Editing a nanobody against CutA

The binder covers a surface formed by two helices and their adjoining loops on CutA, a divalent-cation tolerance protein from Hyphomicrobiaceae. All structures and binding effects described here come from computation, not from measurement.

Target sequence: MTSQAEFVLVYTTAPELGVAEAIGVQLVEEGLAACVNVLPGMRSIYSWQGEVQRDDEVVALIKTRSALSDRVIDRIEELHPYDVPAAFVISTSGGSIEFLKWVGEQTGGAA

Starting nanobody: EVQLVESGGGVVQPGGSLRLSCVASRIGYKLKWMAWYRQTPGNQRDWLATITKNDLPFYADSVKGRFTVSRDNAKNTVYLQMNSLRPEDTALYYCRDITDKYWGQGTLVTVSS

Predicted complex (target, then binder):
């Protein structure tokens, strides 16, 4: 059974702190996100062209309305330095009533 | 093995202007997310400005209103327009490729009477 949360986190990564912060500022200024958490110190381990890679990266968690999630992903893809950035939606099953009301207000949605 | 090449540095009087340029040495290498930094002797490099691949600029408070970062995609060149220069702007100026983490060798700006 698929739960349809009104609010989501959009997960993305960035090569360095300043990139994540610049994307986050832009999303907040455009009303596409209420808040962006930027978490440095992430080690990315992945396979690329047959070789295991190890990069230092930054995680960005974007708090927004589910209705905006596609627009947020599109905007990340437009801004991001990578051609194919990691970006996907994490559903929520609930949250603090007053916090979620604030998220709605910051993103132009009904509370 | 991409080299970034800054140019446009020089000596200028206080209140003057300079425009710095940054290009990639390899033909066909596209500049995307680019930044400008400066460094005085004995100090870390200070961030000044960033321009995204979509031409959105961001500035350090110390230079906001005086410096403008821009790009010309046809020439694959990033610029830093520096106006109202002060003696404290004297430094070695670097461009940085944020996408692939390259640094230039720097161009010297000297602001003195």
């Amino acid at each position: 059974m698929t739960s349809q949360a009104e609010f989501v986190l959009v997960y993305t990564t960035a090569p360095e702190l300043g990139v994540a912060e610049a994307i986050g500022v832009q999303l907040v200024e455009e009303g596409l996100a209420a808040c962006v958490n930027v978490l440095p110190g992430m080690r990315s381990i992945y396979s690329w062209q047959g070789e295991v890679q190890r990069d230092d990266e930054v995680v960005a968690l974007i708090k927004t309305r589910s209705a905006l999630s596609d627009r947020v992903i599109d905007r990340i893809e437009e801004l991001h330095p990578y051609d194919v950035p990691a970006a996907f939606v994490i559903s929520t099953s609930g949250g603090s009533i007053e916090f979620l009301k604030w998220v709605g207000e910051q993103t132009g949605g009904a509370a | 093995e991409v080299q970034l090449v800054e140019s446009g540095g020089g000596v200028v009087q206080p209140g003057g202007s300079l425009r710095l340029s940054c290009v990639a040495s390899r033909i066909g290498y596209k500049l995307k997310w680019m930044a400008w930094y400066r460094q005085t002797p004995g100090n870390q490099r200070d961030w000044l400005a960033t321009i995204t691949k979509n031409d959105l600029p961001f500035y350090a408070d110390s230079v906001k209103g005086r410096f403008t970062v821009s790009r010309d995609n046809a020439k694959n060149t990033v610029y830093l327009q520096m106006n109202s220069l002060r003696p404290e702007d004297t430094a070695l100026y670097y461009c940085r490729d944020i996408t692939d983490k390259y640094w230039g060798q720097g161009t010297l700006v000297t602001v003195s009477s």

Residues are numbered sequentially along each chain, with no antibody numbering scheme. At the start, the binder's Trp33 lies against the target's Val19, Ala22, Ile23, Leu79 and Pro81, while the binder's Arg96 and Lys32 form salt bridges with Glu16 and Asp83. Each variant edits the binder and is compared with the incumbent, the best design so far.

1. L56F replaces a CDR2 leucine that rests against the target's Gln26. The predicted effect on binding is negative. The variant has no reliable pose, so there are no new contacts to interpret; the larger ring may fit poorly in these surroundings.

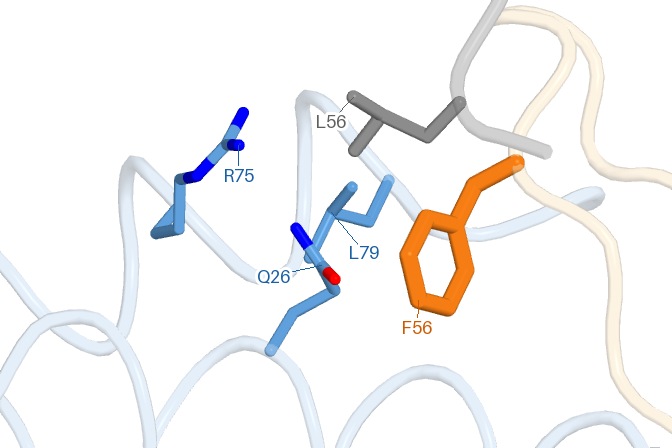
L56F beside the target's Gln26, Arg75 and Leu79, with the old side chain gray, the new one orange and target residues blue. In every panel, a dashed line is a polar contact in that particular model; the text follows the consensus of the predictions, so the two can differ.

2. K101L changes a CDR3 lysine that only grazes the target's Pro15. The model says it weakens the interface. No dependable placement emerges, and so faint an original contact does little to explain why.

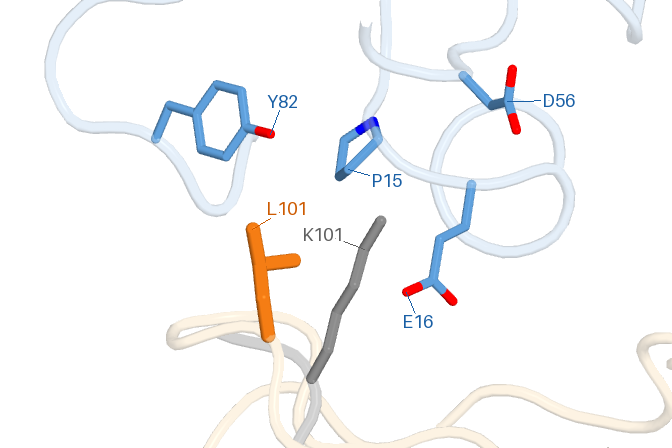
K101L with the target's Pro15, Glu16, Asp56 and Tyr82.

3. K101T puts a small polar residue at the same position beside Pro15. For this binder, the edit is predicted to hinder binding. The pose is again uncertain. Both replacements remove a positive charge, which may be useful near the target's acidic Glu16 and Asp56.

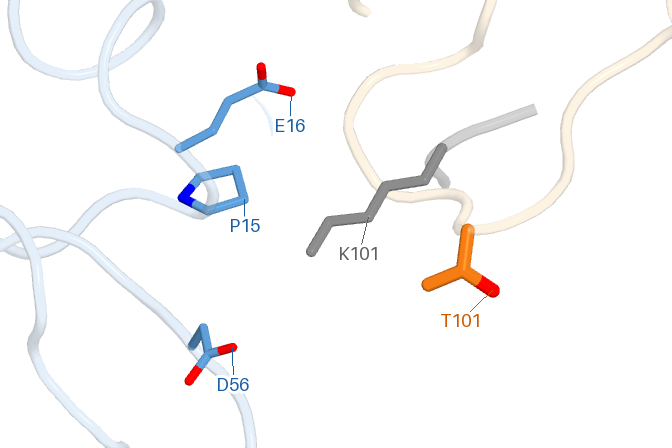
K101T with the target's Pro15, Glu16 and Asp56.

4. I98F exchanges a CDR3 isoleucine, packed against the target's Glu16 and Val19, for an aromatic residue. Predicted affinity goes down. The complex cannot be modelled with confidence, perhaps because a flat ring fits poorly where a branched chain sat.

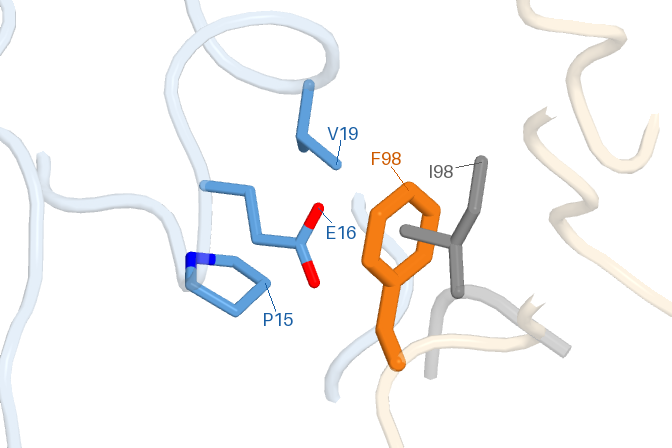
I98F with the target's Pro15, Glu16 and Val19.

5. I98E introduces a carboxylate at that contact with Glu16 and Val19. Under this variant, interaction with the target is expected to be disfavoured. No clear pose results. The acid plausibly repels Glu16 and makes a poor partner for the nonpolar Val19.

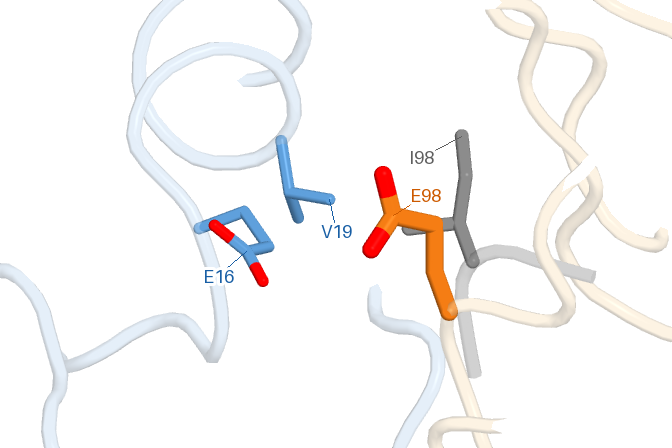
I98E with the target's Glu16 and Val19.

6. R96K alters the CDR3 arginine that pairs with the target's Glu16. The variant is predicted to bind about as strongly as the incumbent. Lysine keeps the salt bridge, suggesting that either positive group can serve. The incumbent retains Arg96.

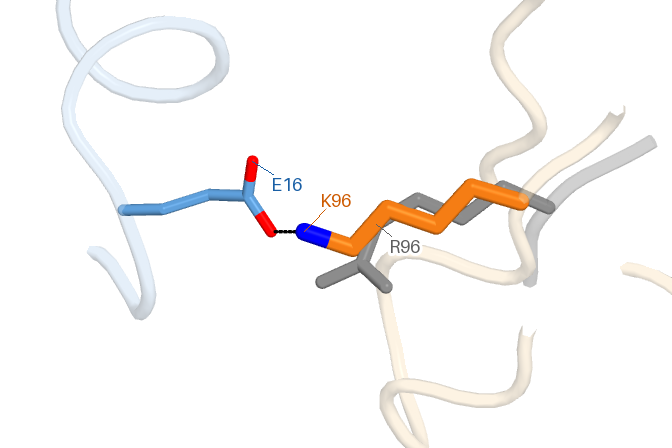
R96K with the target's Glu16.

7. F58V shrinks a CDR2 residue that lies on the target's Ala22 and Val25. The computed effect on binding is strongly positive. Val58 touches only Ala22, but the binder's framework Trp47 now meets Gly18 and Glu21, and its Thr50 also reaches Gly18. Removing the ring probably lets the binder settle closer to the helix, where glycine's lack of a side chain allows a near approach. This variant becomes the incumbent.

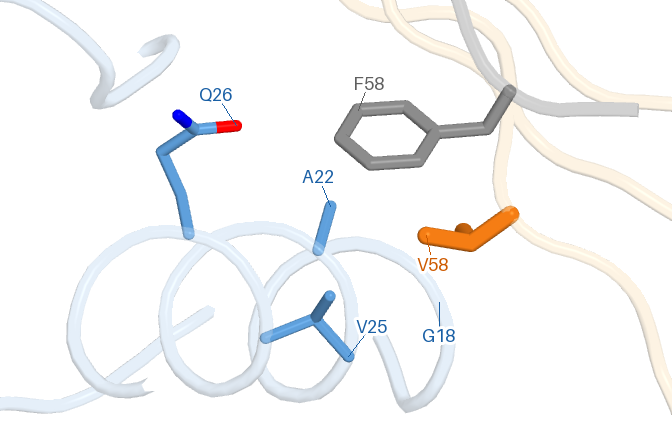
F58V with the target's Gly18, Ala22, Val25 and Gln26.

8. I98W places a large indole at position 98, whose isoleucine now touches the target's Pro81 as well as Glu16 and Val19. The model says it greatly weakens the interface. There is no trustworthy pose; as with phenylalanine, the ring may exceed the space available.

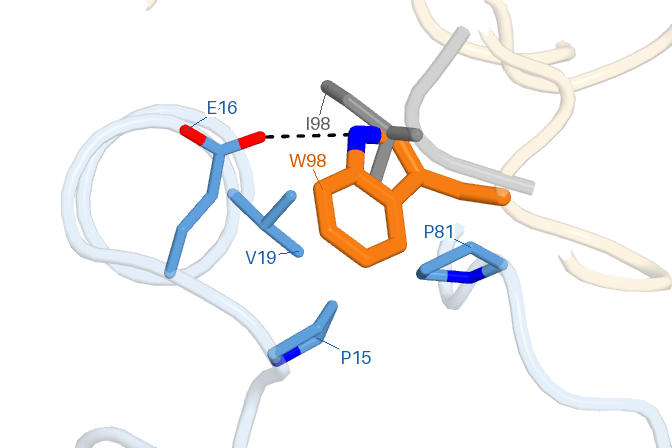
I98W with the target's Pro15, Glu16, Val19 and Pro81.

9. I98R offers a long, positive side chain to the same three target residues. For this binder, it is predicted to hinder binding severely. The placement is unresolved. Any attraction to Glu16 seems insufficient to make up for losing compact, nonpolar packing.

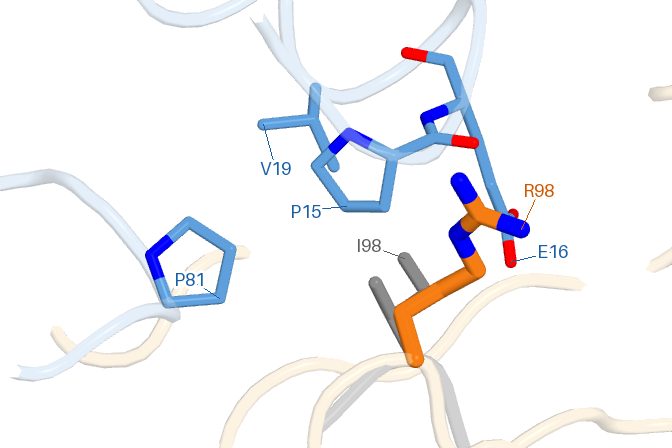
I98R laid onto the earlier design's pose, with the target's Pro15, Glu16, Val19 and Pro81.

10. W33I replaces the CDR1 tryptophan that spans the target's Val19, Ala22, Leu79 and Pro81 and hydrogen-bonds to the Leu79 backbone. Predicted affinity falls sharply. No convincing complex is obtained. Isoleucine is hydrophobic, but it probably cannot bridge both helices, and its side chain has no hydrogen-bond donor.

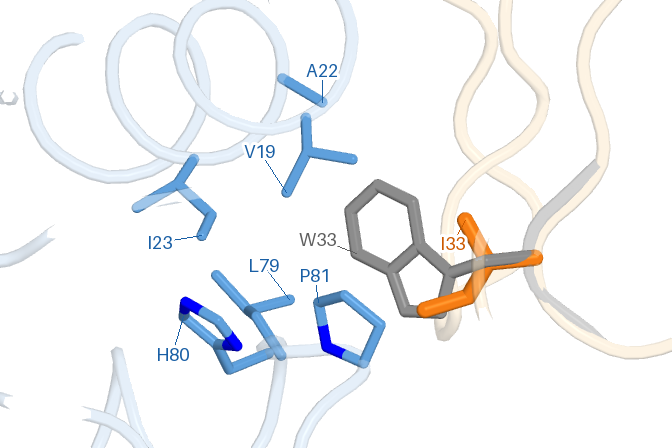
W33I laid onto the earlier design's pose, with the target's Val19, Ala22, Ile23, Leu79, His80 and Pro81.

11. R96T substitutes a short, neutral residue for the arginine that lies along the target's Glu16 and pairs with its charge. Interaction is expected to be heavily disfavoured. The variant lacks a credible pose. Since lysine was tolerated, the likely requirement is a positive charge with enough reach.

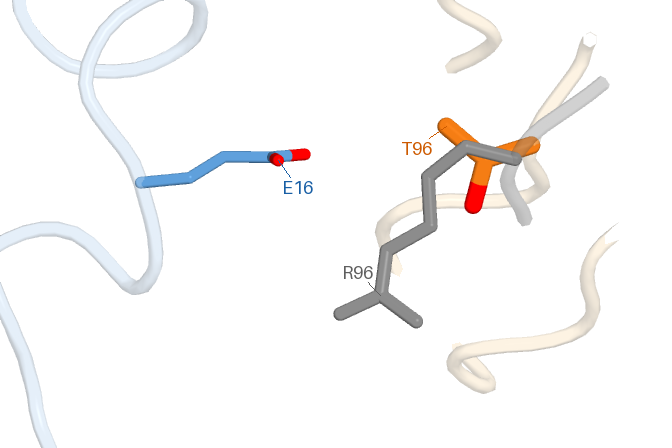
R96T with the target's Glu16.

12. T52N changes a CDR2 threonine that brushes the target's Ala22. The variant is predicted to bind much less strongly than the incumbent. Asn52 makes only a glancing contact with Leu79, while the binder's neighbouring Lys53 loses its packing on Leu79 and its hydrogen bond to the Glu78 backbone. Threonine may matter mainly by holding this loop in shape.

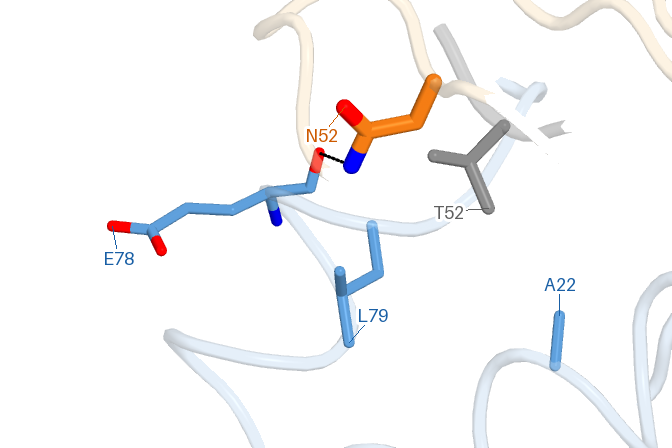
T52N with the target's Ala22, Glu78 and Leu79.

13. T99N edits a CDR3 threonine in marginal contact with the target's Pro81. The predicted effect on binding is positive. Asn99 hydrogen-bonds to the Pro81 backbone, probably because its amide reaches a carbonyl that the shorter threonine cannot. The edit joins F58V in the incumbent.

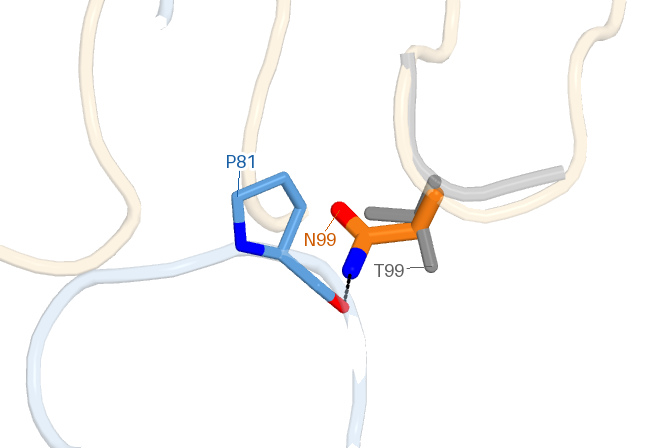
T99N with the target's Pro81.

14. I98N puts a polar amide in place of the isoleucine against the target's Glu16, Val19 and Pro81. The model says it weakens the interface by a wide margin. The pose is indeterminate. Asparagine is not bulky, so this result points to a need for nonpolar surface as well as suitable size.

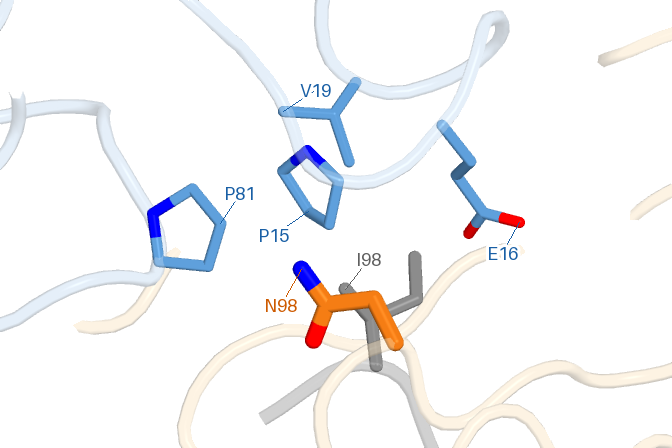
I98N with the target's Pro15, Glu16, Val19 and Pro81.

15. N99S shortens the residue that hydrogen-bonds to the target's Pro81 backbone. For this binder, the edit is predicted to hinder binding. Serine loses the bond and merely skims Pro81, as threonine did, supporting the idea that the donor needs asparagine's reach.

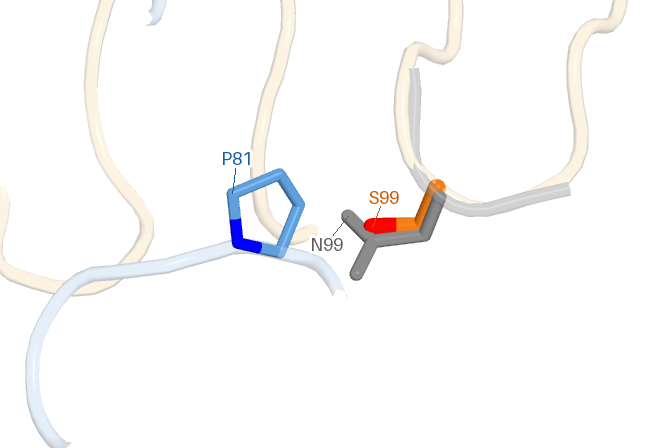
N99S with the target's Pro81.

16. I98V trims one carbon from the isoleucine that contacts the target's Glu16, Val19 and Pro81. Computed affinity drops steeply. Valine keeps all three partners, but contacts shift elsewhere. The binder's Trp47 and Thr50 gain Ala22 and its Val58 gains Val25, while Thr50 leaves Gly18 and Lys53 loses its hold on Glu78 and Leu79. Isoleucine's exact shape may therefore help set how the whole binder sits.

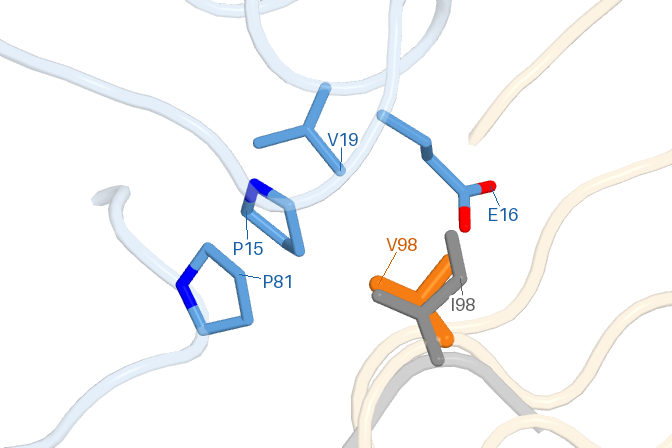
I98V with the target's Pro15, Glu16, Val19 and Pro81.

17. L56F again replaces the leucine against the target's Gln26, this time alongside Val58 and Asn99. Interaction is expected to be favoured. Phe56 spreads across Val25, Gln26 and Glu29, and the edit is kept. The reversal from variant 1 may reflect room freed by removing the nearby Phe58 ring, although the backgrounds also differ at position 99.

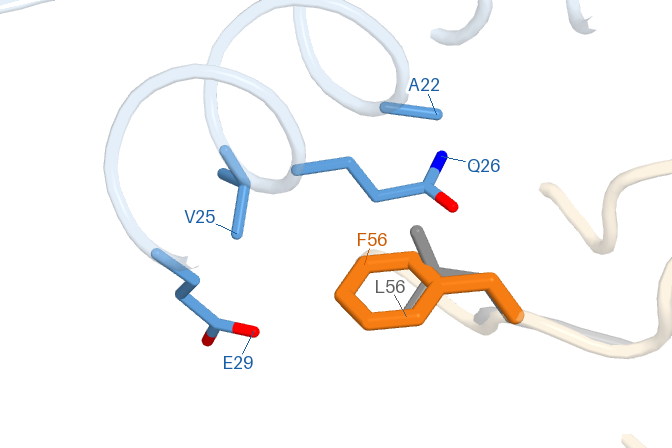
L56F with the target's Ala22, Val25, Gln26 and Glu29.

The best design combines L56F+F58V+T99N. It has a confidently modelled interface and is predicted to bind far better than the starting nanobody.

Final sequence: EVQLVESGGGVVQPGGSLRLSCVASRIGYKLKWMAWYRQTPGNQRDWLATITKNDFPVYADSVKGRFTVSRDNAKNTVYLQMNSLRPEDTALYYCRDINDKYWGQGTLVTVSS

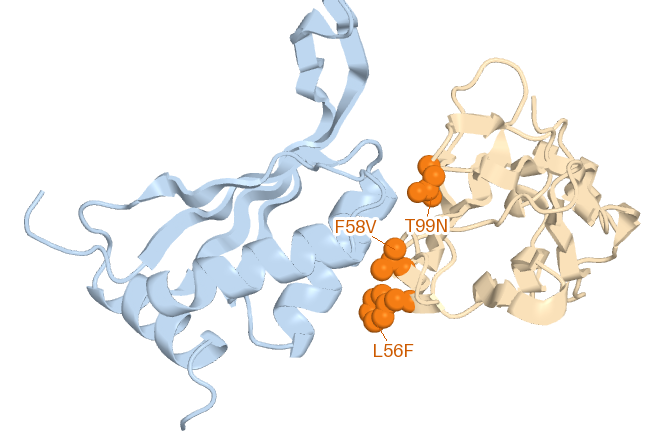
The final complex, with the target pale blue, the binder pale orange and the side chains that differ from the start as orange spheres.

For this target, the predictions favour a nonpolar core with well-placed polar contacts around it. The binder's Trp33 supplies a broad ring across Val19, Ala22, Leu79 and Pro81, together with a backbone hydrogen bond. Position 98 favours isoleucine over every aromatic, charged, polar or smaller replacement tried. The target's Glu16 calls for arginine or lysine at position 96, and in the final model it also hydrogen-bonds to the binder's Tyr37. The target's backbone at Glu78, His80 and Pro81 suits long donors, supplied by the binder's Lys53 and Asn99.

Along the helix bearing Gly18 and Ala22, the predictions favour a compact valine at binder position 58, which appears to let Trp47 and Thr50 approach. With that valine and Asn99 present, phenylalanine at 56 usefully extends the contact to Glu29. The models argue against rings at both 56 and 58, short hydroxyl side chains at 99, loss of the positive charge at 96 or 101, and edits that dislodge Lys53, even when the edited residue itself hardly touches the target.